Notes on a minibinder for a Rhodopseudomonas helix-turn-helix domain protein

Target sequence: MTSPIEKPAAAGLPRATKDRIATIRYIDSRIAARLRVARIEAGLSQEKTAEALGLSFQQVQKYESGKNRISPGKLAVLAALYGKPIASFYHELEQPPATTSRDLVERVLESRTGRRMVLGFLGCGDDDQVVAADVVERFACRAARQLAQAAE

Starting binder sequence: SVQGAANFLIGEANSAREAGEITDAQFDAYASTIKHDAKKVKSEEELVVFILEGLELLATVIERNQ

Modelled complex:
Amino acid sequence: MTSPIEKPAAAGLPRATKDRIATIRYIDSRIAARLRVARIEAGLSQEKTAEALGLSFQQVQKYESGKNRISPGKLAVLAALYGKPIASFYHELEQPPATTSRDLVERVLESRTGRRMVLGFLGCGDDDQVVAADVVERFACRAARQLAQAAE
Amino acid sequence: SVQGAANFLIGEANSAREAGEITDAQFDAYASTIKHDAKKVKSEEELVVFILEGLELLATVIERNQ
């Protein structure tokens, strides 16, 4: 294998190869998540999707989880099956969302405390969940009050 | 538990179906996806991710129906 011809970095692309690989992995993961949403919007099970396209059930699962990268040709065929323009799987990848429900979920998952809280809450019965929510809101109100006082 | 988490997510999706927020076909596709994803959960950390991603997926489908 010969060394490739050196190319200059494009404007706006990460300079380090490690950073470029991380960017590609992020984009691939977002496309995979969008495939899952589009399939469910179309009312198709993974089994029916696999059957319609001559794919294995495992291939569909791996595309949607990001375990397998999807080729542009397969992406185009899936987009057509789901009734989506192929560009919709790429939109908004260049502009990070300011705040979304996914961003909030990711923030909660970043800490042990957040992960413990979610598991504990979902493990409670309905009445206990109401009490837990009330306690959390009381702490949030206290924090907001302290912030308002500091701003005076 | 993993099974309890899957039942919770499917219950939430069924409530959305009953409220007319998703179709029967969308519910079936969602429930099938949750049942398959549940089989892959091997750790407490993966369980948390499974639940939160399942809720986000349902919320996204509901929003796109509007």

All structures and effects on binding described here were computed, not measured.

Design 1. The variant with p.Lys40Pro, p.Leu57Asn and p.Val61Arg was predicted to engage the target far less strongly than the incumbent, which was the starting binder. It had no reliable placement. Binder Leu57 and Val61, in helix 3, had both rested on target Ile40, and Leu57 also on Arg36 and Val37. Polar replacements probably suited this hydrophobic patch poorly, while proline may have disrupted binder helix 2.

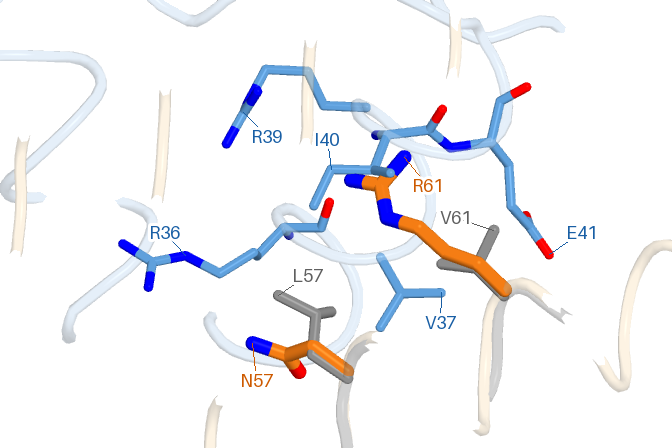
Changes p.Leu57Asn and p.Val61Arg, overlaid on the earlier pose near target Arg36, Val37 and Ile40, with old side chains gray, new ones orange and target residues blue. Only one of the repeated predictions is pictured each time, with dashes for its possible hydrogen bonds; the text follows the consensus of the predictions, so the two can differ.

Design 2. With p.Thr33Asp, p.His36Asn and p.Val49Arg, predicted binding was much stronger than the incumbent's. In binder helix 2, Thr33 had touched target Arg36 and hydrogen-bonded to Arg39; Asp33 formed salt bridges with both, despite lying near target Glu64. Binder Asn36 kept the histidine's contact with target Phe57 but lost its hydrogen bond to Glu47. In helix 3, Arg49 packed against target Leu109, which valine had only grazed, and paired with Glu106, though close to Arg102. Better charge matching plausibly helped, but no change was isolated. All three were carried forward.

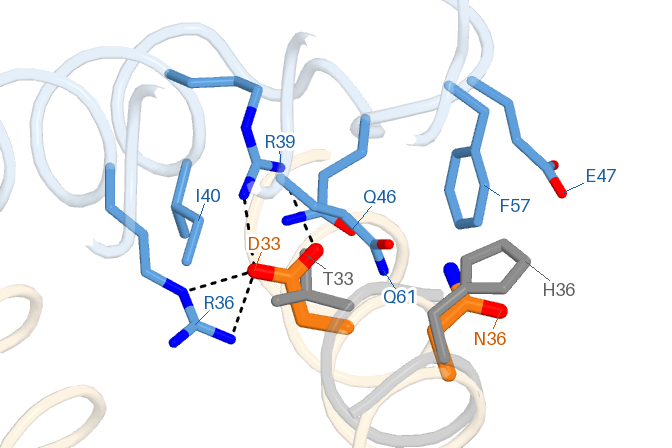
Changes p.Thr33Asp and p.His36Asn near target Arg36, Arg39, Glu47 and Phe57.

Design 3. Modeling suggested that p.Ala29Arg with p.Arg64Trp greatly loosened binding relative to the incumbent. No dependable pose emerged. Binder Ala29 had sat against target Ile40, Gly43 and Leu44, a largely nonpolar spot that may not accept a long, charged side chain. Tryptophan also could not reproduce the salt bridge from binder Arg64 to target Glu41. Either change could have been responsible.

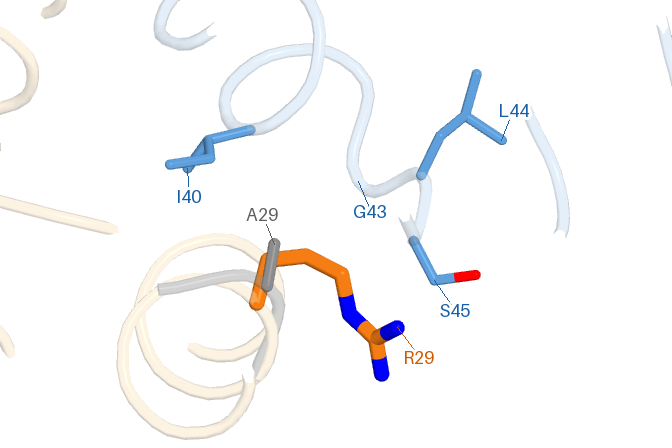
Change p.Ala29Arg beside target Ile40, Gly43, Leu44 and Ser45.

Design 4. Together, p.Ala29Val, p.Ser32Tyr and p.Leu47Ile were predicted to strongly disfavor complex formation compared with the incumbent. Binder Val29 kept alanine's contacts and added target Ser45, while Tyr32 hydrogen-bonded to target Glu47, where serine had only brushed Ser45. However, binder position 47 lost its hold on target Leu119, and binder Asn36 left target Phe57. Those losses may have outweighed the gains, and the beta-branched valine and isoleucine may have suited the helices less well.

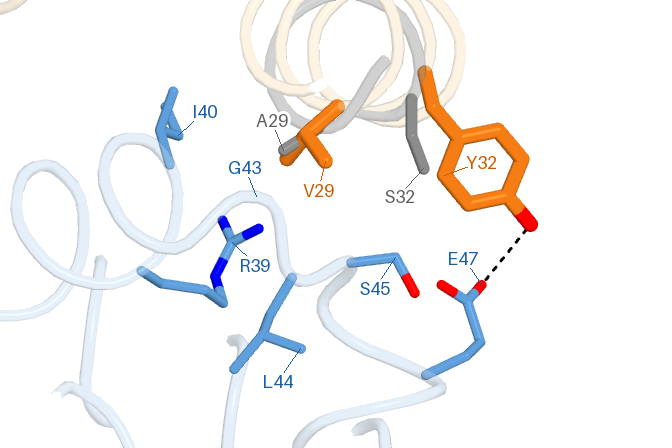
Changes p.Ala29Val and p.Ser32Tyr near target Ile40, Leu44, Ser45 and Glu47.

Design 5. Predicted affinity fell below the incumbent's with p.Arg49Pro, p.Leu52Tyr and p.Val61Ile. Binder Leu52 had nestled among target Val105, Val108, Leu109 and Val118. Tyrosine kept only Val105 of these and reached toward Ser101 and Arg102, hydrogen-bonding to their backbone. Binder Pro49 still touched target Leu109 but lacked the salt bridge to Glu106, while binder Ile61 added target Val37 to its contact with Ile40. Poorer hydrophobic packing and a proline within helix 3 were both plausible causes.

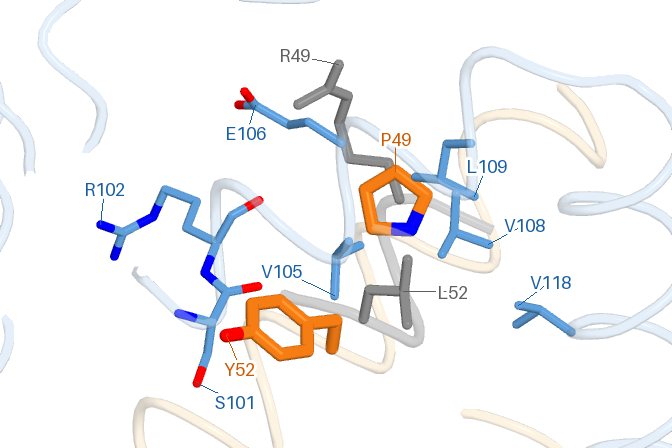
Changes p.Leu52Tyr and p.Arg49Pro near target Arg102, Val105, Glu106, Leu109 and Val118.

Design 6. The variant with p.Ile51Val and p.Glu53Arg was predicted to engage the target more strongly than the incumbent did. Binder Glu53 had paired with target Arg102 but lay near the like-charged Glu106. Arg53 instead bridged target Asp103 and Glu106 and packed on Val105. The smaller binder Val51 kept target Leu122 and gave up Val118. The charge reversal seemed the likelier source of the gain, although it was not tried alone. Both changes were kept.

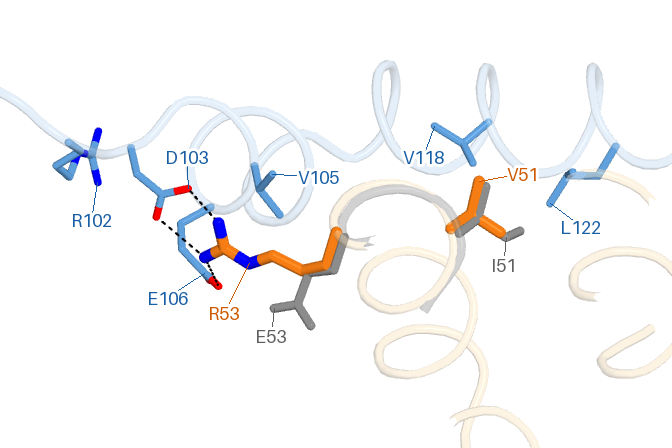
Changes p.Glu53Arg and p.Ile51Val near target Asp103, Val105, Glu106 and Leu122.

Design 7. For p.Ala29Leu against the incumbent, the prediction was stronger binding. Binder Leu29 retained alanine's contacts with target Ile40, Gly43 and Leu44 and reached Ser45. Nearby, binder Gln26 moved from target Glu41 to Ile40, and binder Val61 lost touch with Ile40. Valine had reached the same four residues in design 4, so the contacts alone did not explain the gain; leucine's shape or its greater preference for helices may have mattered. This change joined the incumbent.

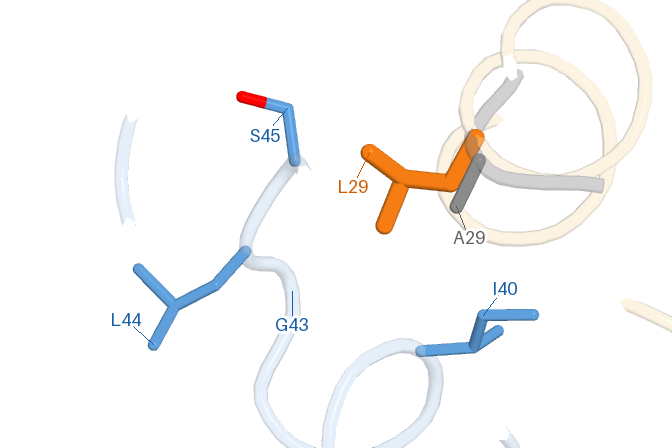
Change p.Ala29Leu against target Ile40, Gly43, Leu44 and Ser45.

Design 8. The modeled complex suggested that p.Glu21Leu left binding about where the incumbent had it. This binder loop position made no lasting contact with the target as either residue, so the new hydrophobic side chain had no partner there. The change was not retained.

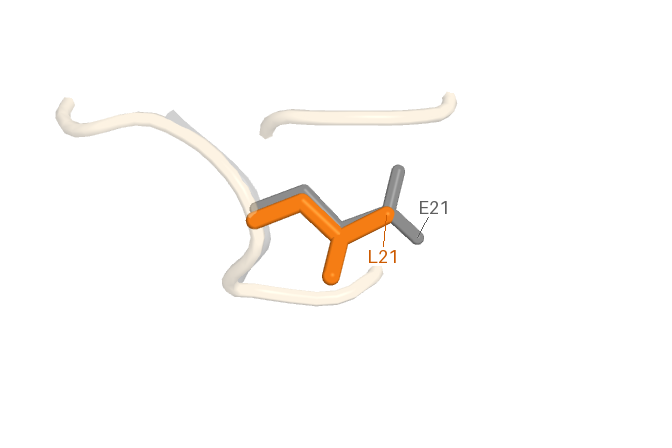
Change p.Glu21Leu, with no target residue close enough to be drawn.

Design 9. The combination of p.Asn36Asp, p.Arg53Gln and p.Glu56Leu was expected to disfavor complex formation heavily relative to the incumbent. Binder Arg53 had bridged target Asp103 and Glu106, and binder Glu56 had paired with target Arg30. Their neutral replacements lost all these salt bridges and only grazed the region around target Val105. Binder Asp36 also kept just a faint contact with target Phe57. Dismantling the charge network probably contributed to the drop.

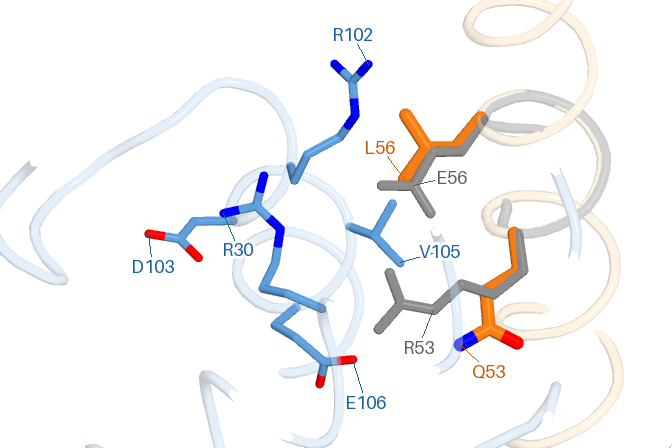
Changes p.Arg53Gln and p.Glu56Leu near target Arg30, Asp103, Val105 and Glu106.

Design 10. With p.Lys40Ser, p.Glu45Ser and p.Arg49Phe, predicted affinity dropped far below the incumbent's. Binder positions 40 and 45 had been marginal contacts and gained nothing substantial as serines. Binder Phe49 kept neither arginine's salt bridge to target Glu106 nor its packing on Leu109. The binder shifted, pulling its Val48 off target Leu109 and Val118 and its Glu44 off target Leu119. This loss of helix 3 packing may have accounted for the result.

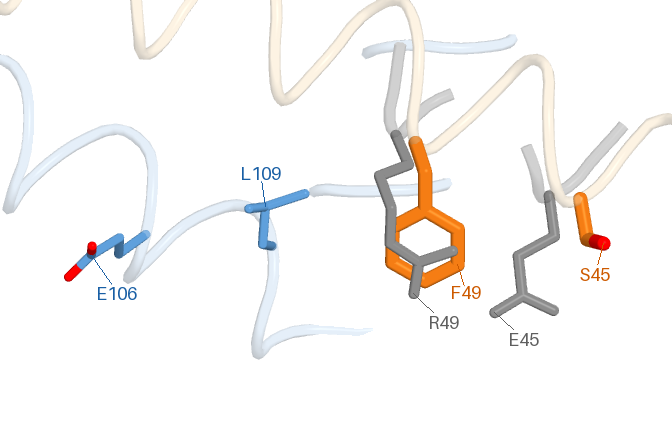
Changes p.Arg49Phe and p.Glu45Ser near target Glu106 and Leu109.

Design 11. The variant with p.Glu44Asp and p.Arg49Glu was predicted to engage the target about as strongly as the incumbent did. Binder Asp44 touched target Leu119 as glutamate had. Binder Glu49 lost the salt bridge to target Glu106 but still packed on Leu109. That bridge therefore appeared dispensable here, which cautioned against blaming its loss for designs 5 and 10. The incumbent stayed.

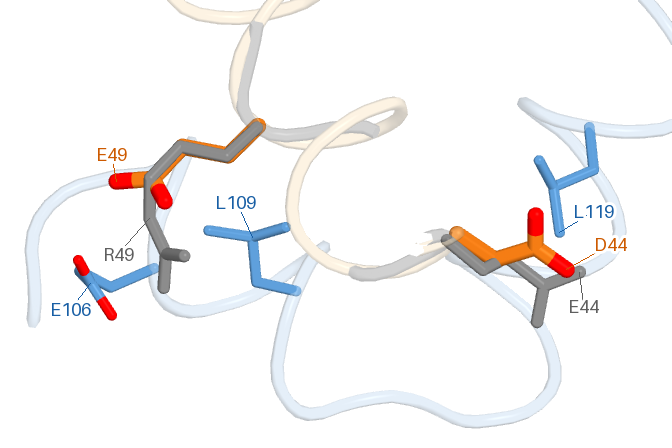
Changes p.Arg49Glu and p.Glu44Asp near target Glu106, Leu109 and Leu119.

Design 12. For p.Asp33Ser, p.Asn36Arg and p.Arg53Asn against the incumbent, the prediction was much weaker binding. The variant could not be placed with confidence. It lacked both the binder aspartate that had bridged target Arg36 and Arg39 and the binder arginine that had bridged target Asp103 and Glu106. The new arginine, replacing the asparagine against target Phe57, also brought positive charge toward an already basic region. The three effects could not be separated.

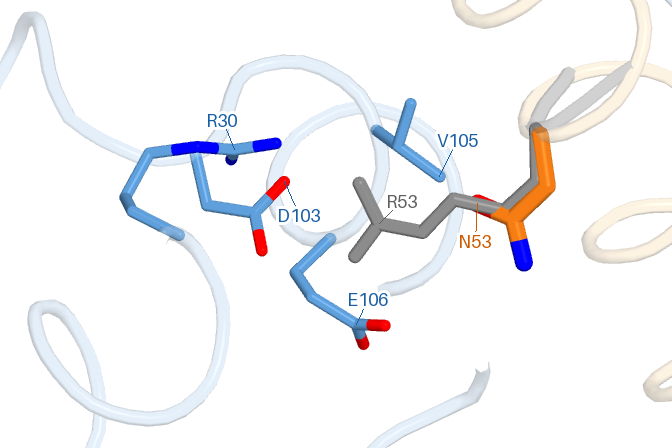
Change p.Arg53Asn, overlaid on the earlier pose near target Arg30, Asp103, Val105 and Glu106.

Design 13. Modeling suggested that p.Phe8Leu made no appreciable difference to binding relative to the incumbent. Binder Phe8, in helix 1, had packed against target Phe121 and Leu122, whereas the smaller leucine only skimmed these and Gln129. The aromatic contact apparently contributed little. Phenylalanine remained in the incumbent.

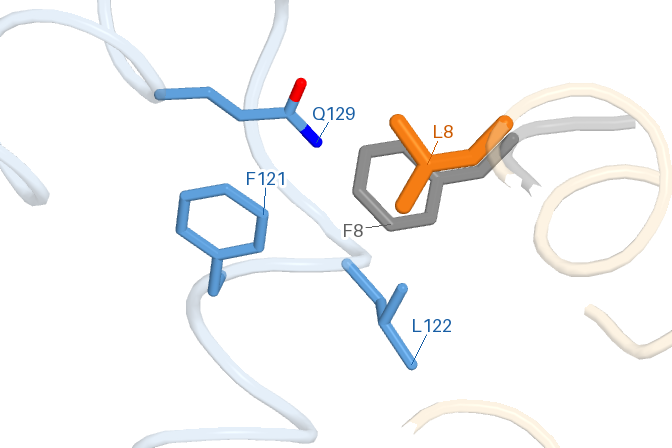
Change p.Phe8Leu near target Phe121, Leu122 and Gln129.

Design 14. On its own, p.Glu56Leu was predicted to strongly disfavor complex formation compared with the incumbent. Binder Glu56 had formed a salt bridge with target Arg30, despite lying near Asp103. Leucine packed against target Arg102 and Val105 instead, and the pose shifted: binder Phe8 left target Leu122, binder Val48 left target Leu109, and binder Arg49 no longer paired with target Glu106. The glutamate probably helped hold helix 3 in position, and this change could by itself have accounted for design 9.

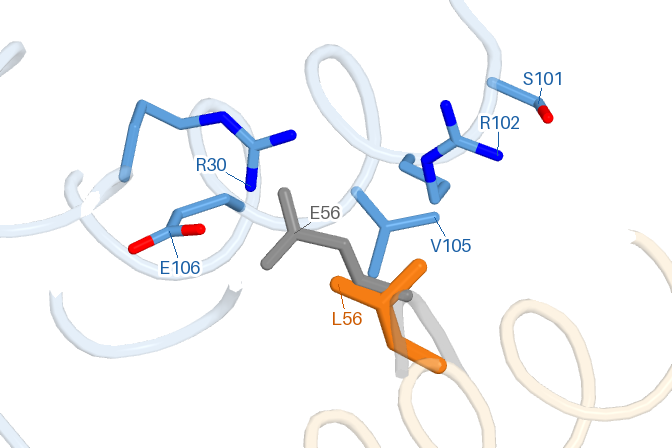
Change p.Glu56Leu near target Arg30, Arg102 and Val105.

Design 15. With p.Ser1Gly, predicted affinity stayed near the incumbent's. The binder's first residue had no persistent contact with the target before or after, so removing its side chain cost no interaction. The change was not adopted.

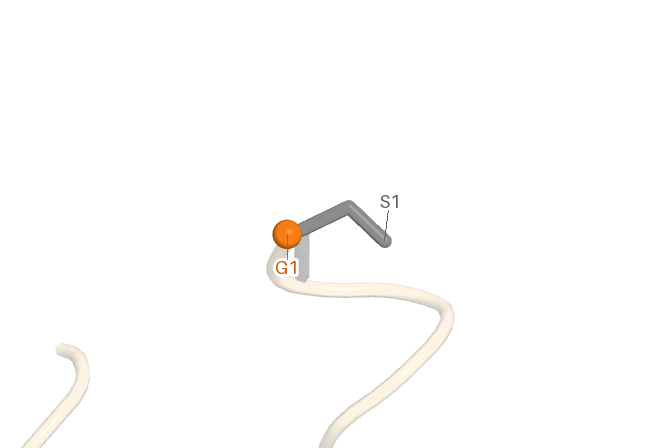
Change p.Ser1Gly, with no target residue near enough to appear.

Design 16. The variant with p.Lys40Glu and p.Phe50Met was predicted to bind about as strongly as the incumbent. Binder Lys40 had only brushed target Gln61, and glutamate brushed Gln61 and Lys67 without forming a salt bridge. Binder position 50 stayed out of steady contact. Elsewhere, binder Asn36 gained a backbone hydrogen bond to target Gln61, while binder Leu52 lost target Val118. Neither change was kept.

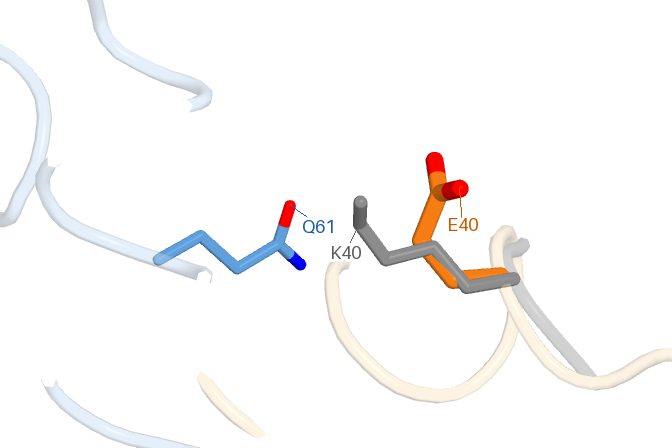
Change p.Lys40Glu near target Gln61.

Design 17. For p.Glu21Leu with p.Lys40Glu against the incumbent, the prediction was roughly equivalent binding. Binder position 21 again stayed clear of the target, and binder Glu40 again only grazed target Gln61 and Lys67. Binder Asn36 and Asp37 gained hydrogen bonds to target Gln61, without evident benefit. Charge at binder position 40 seemed to matter little, and the incumbent stood.

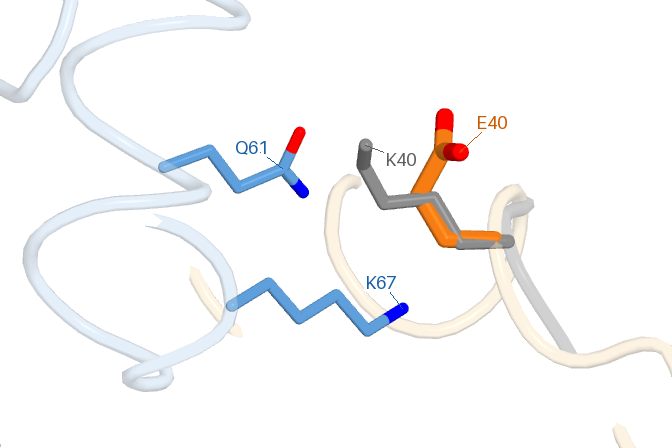
Change p.Lys40Glu near target Gln61 and Lys67.

Design 18. The modeled complex suggested that p.Phe8Leu, p.Asp33Glu and p.Leu57Ile together loosened binding greatly relative to the incumbent. Binder Leu8 again skimmed target Phe121 and Leu122. Binder Glu33 kept the salt bridges to target Arg36 and Arg39 and now touched Ile40, while binder Ile57 exchanged target Arg36 and Ile40 for Val37. Binder Gln26 and Leu29 both lost target Ile40, and binder Asn36 lost target Phe57. Since p.Phe8Leu alone had been neutral, the other two changes were the likelier causes, perhaps by disturbing the packing around target Ile40.

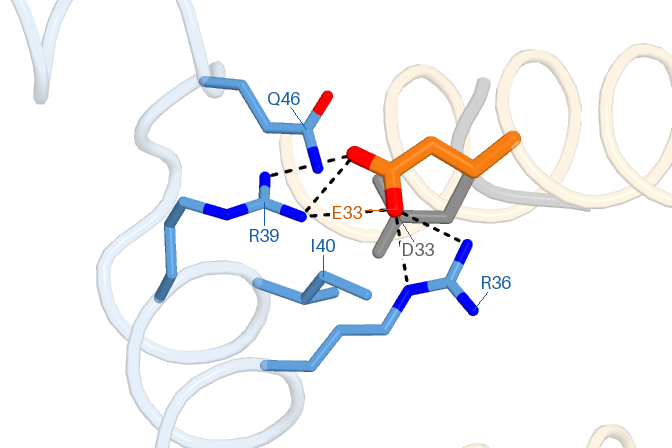
Change p.Asp33Glu near target Arg36, Arg39, Ile40 and Gln46.

The best overall was design 7, which carried p.Ala29Leu, p.Thr33Asp, p.His36Asn, p.Val49Arg, p.Ile51Val and p.Glu53Arg. It had a confidently modeled interface and was predicted to bind far more strongly than the starting binder.

Final binder sequence: SVQGAANFLIGEANSAREAGEITDAQFDLYASDIKNDAKKVKSEEELVRFVLRGLELLATVIERNQ

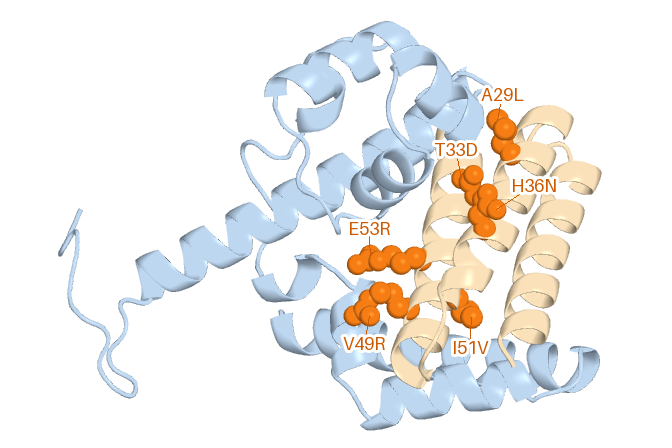
The whole final complex, with the target pale blue, the binder pale orange and side chains that differ from the start shown as orange spheres.

For this target, the predictions favored nonpolar side chains on two patches. Around target Ile40, these were binder Leu29 and Leu57, with only Leu29 supported by a single change. Along target Val105 to Leu122, they were the aliphatic binder residues Val48, Val51 and Leu52.

The predictions also favored matched charges beside those patches: binder Asp33 facing target Arg36 and Arg39, binder Arg53 facing target Asp103 and Glu106, and binder Glu56 facing target Arg30. The evidence was most direct for Glu56, since the other two were changed only in combinations. Binder Asp37 and Arg64 supplied further salt bridges, to target Arg36 and Glu41, and binder Asn36 rested on target Phe57. Binder position 49 accepted arginine or glutamate, both of which packed on target Leu109, while positions 1, 8, 21, 40 and 50 each tolerated a substitution.

The clearest change to avoid was leucine at binder position 56. On the weaker evidence of combined changes, the predictions also disfavored prolines within the helices, polar or charged replacements against target Ile40, aromatic residues at binder positions 49 and 52, and neutral residues at 33 and 53. Even conservative swaps near target Ile40 called for care, because keeping the same charge and hydrophobicity did not guarantee the same modeled fit.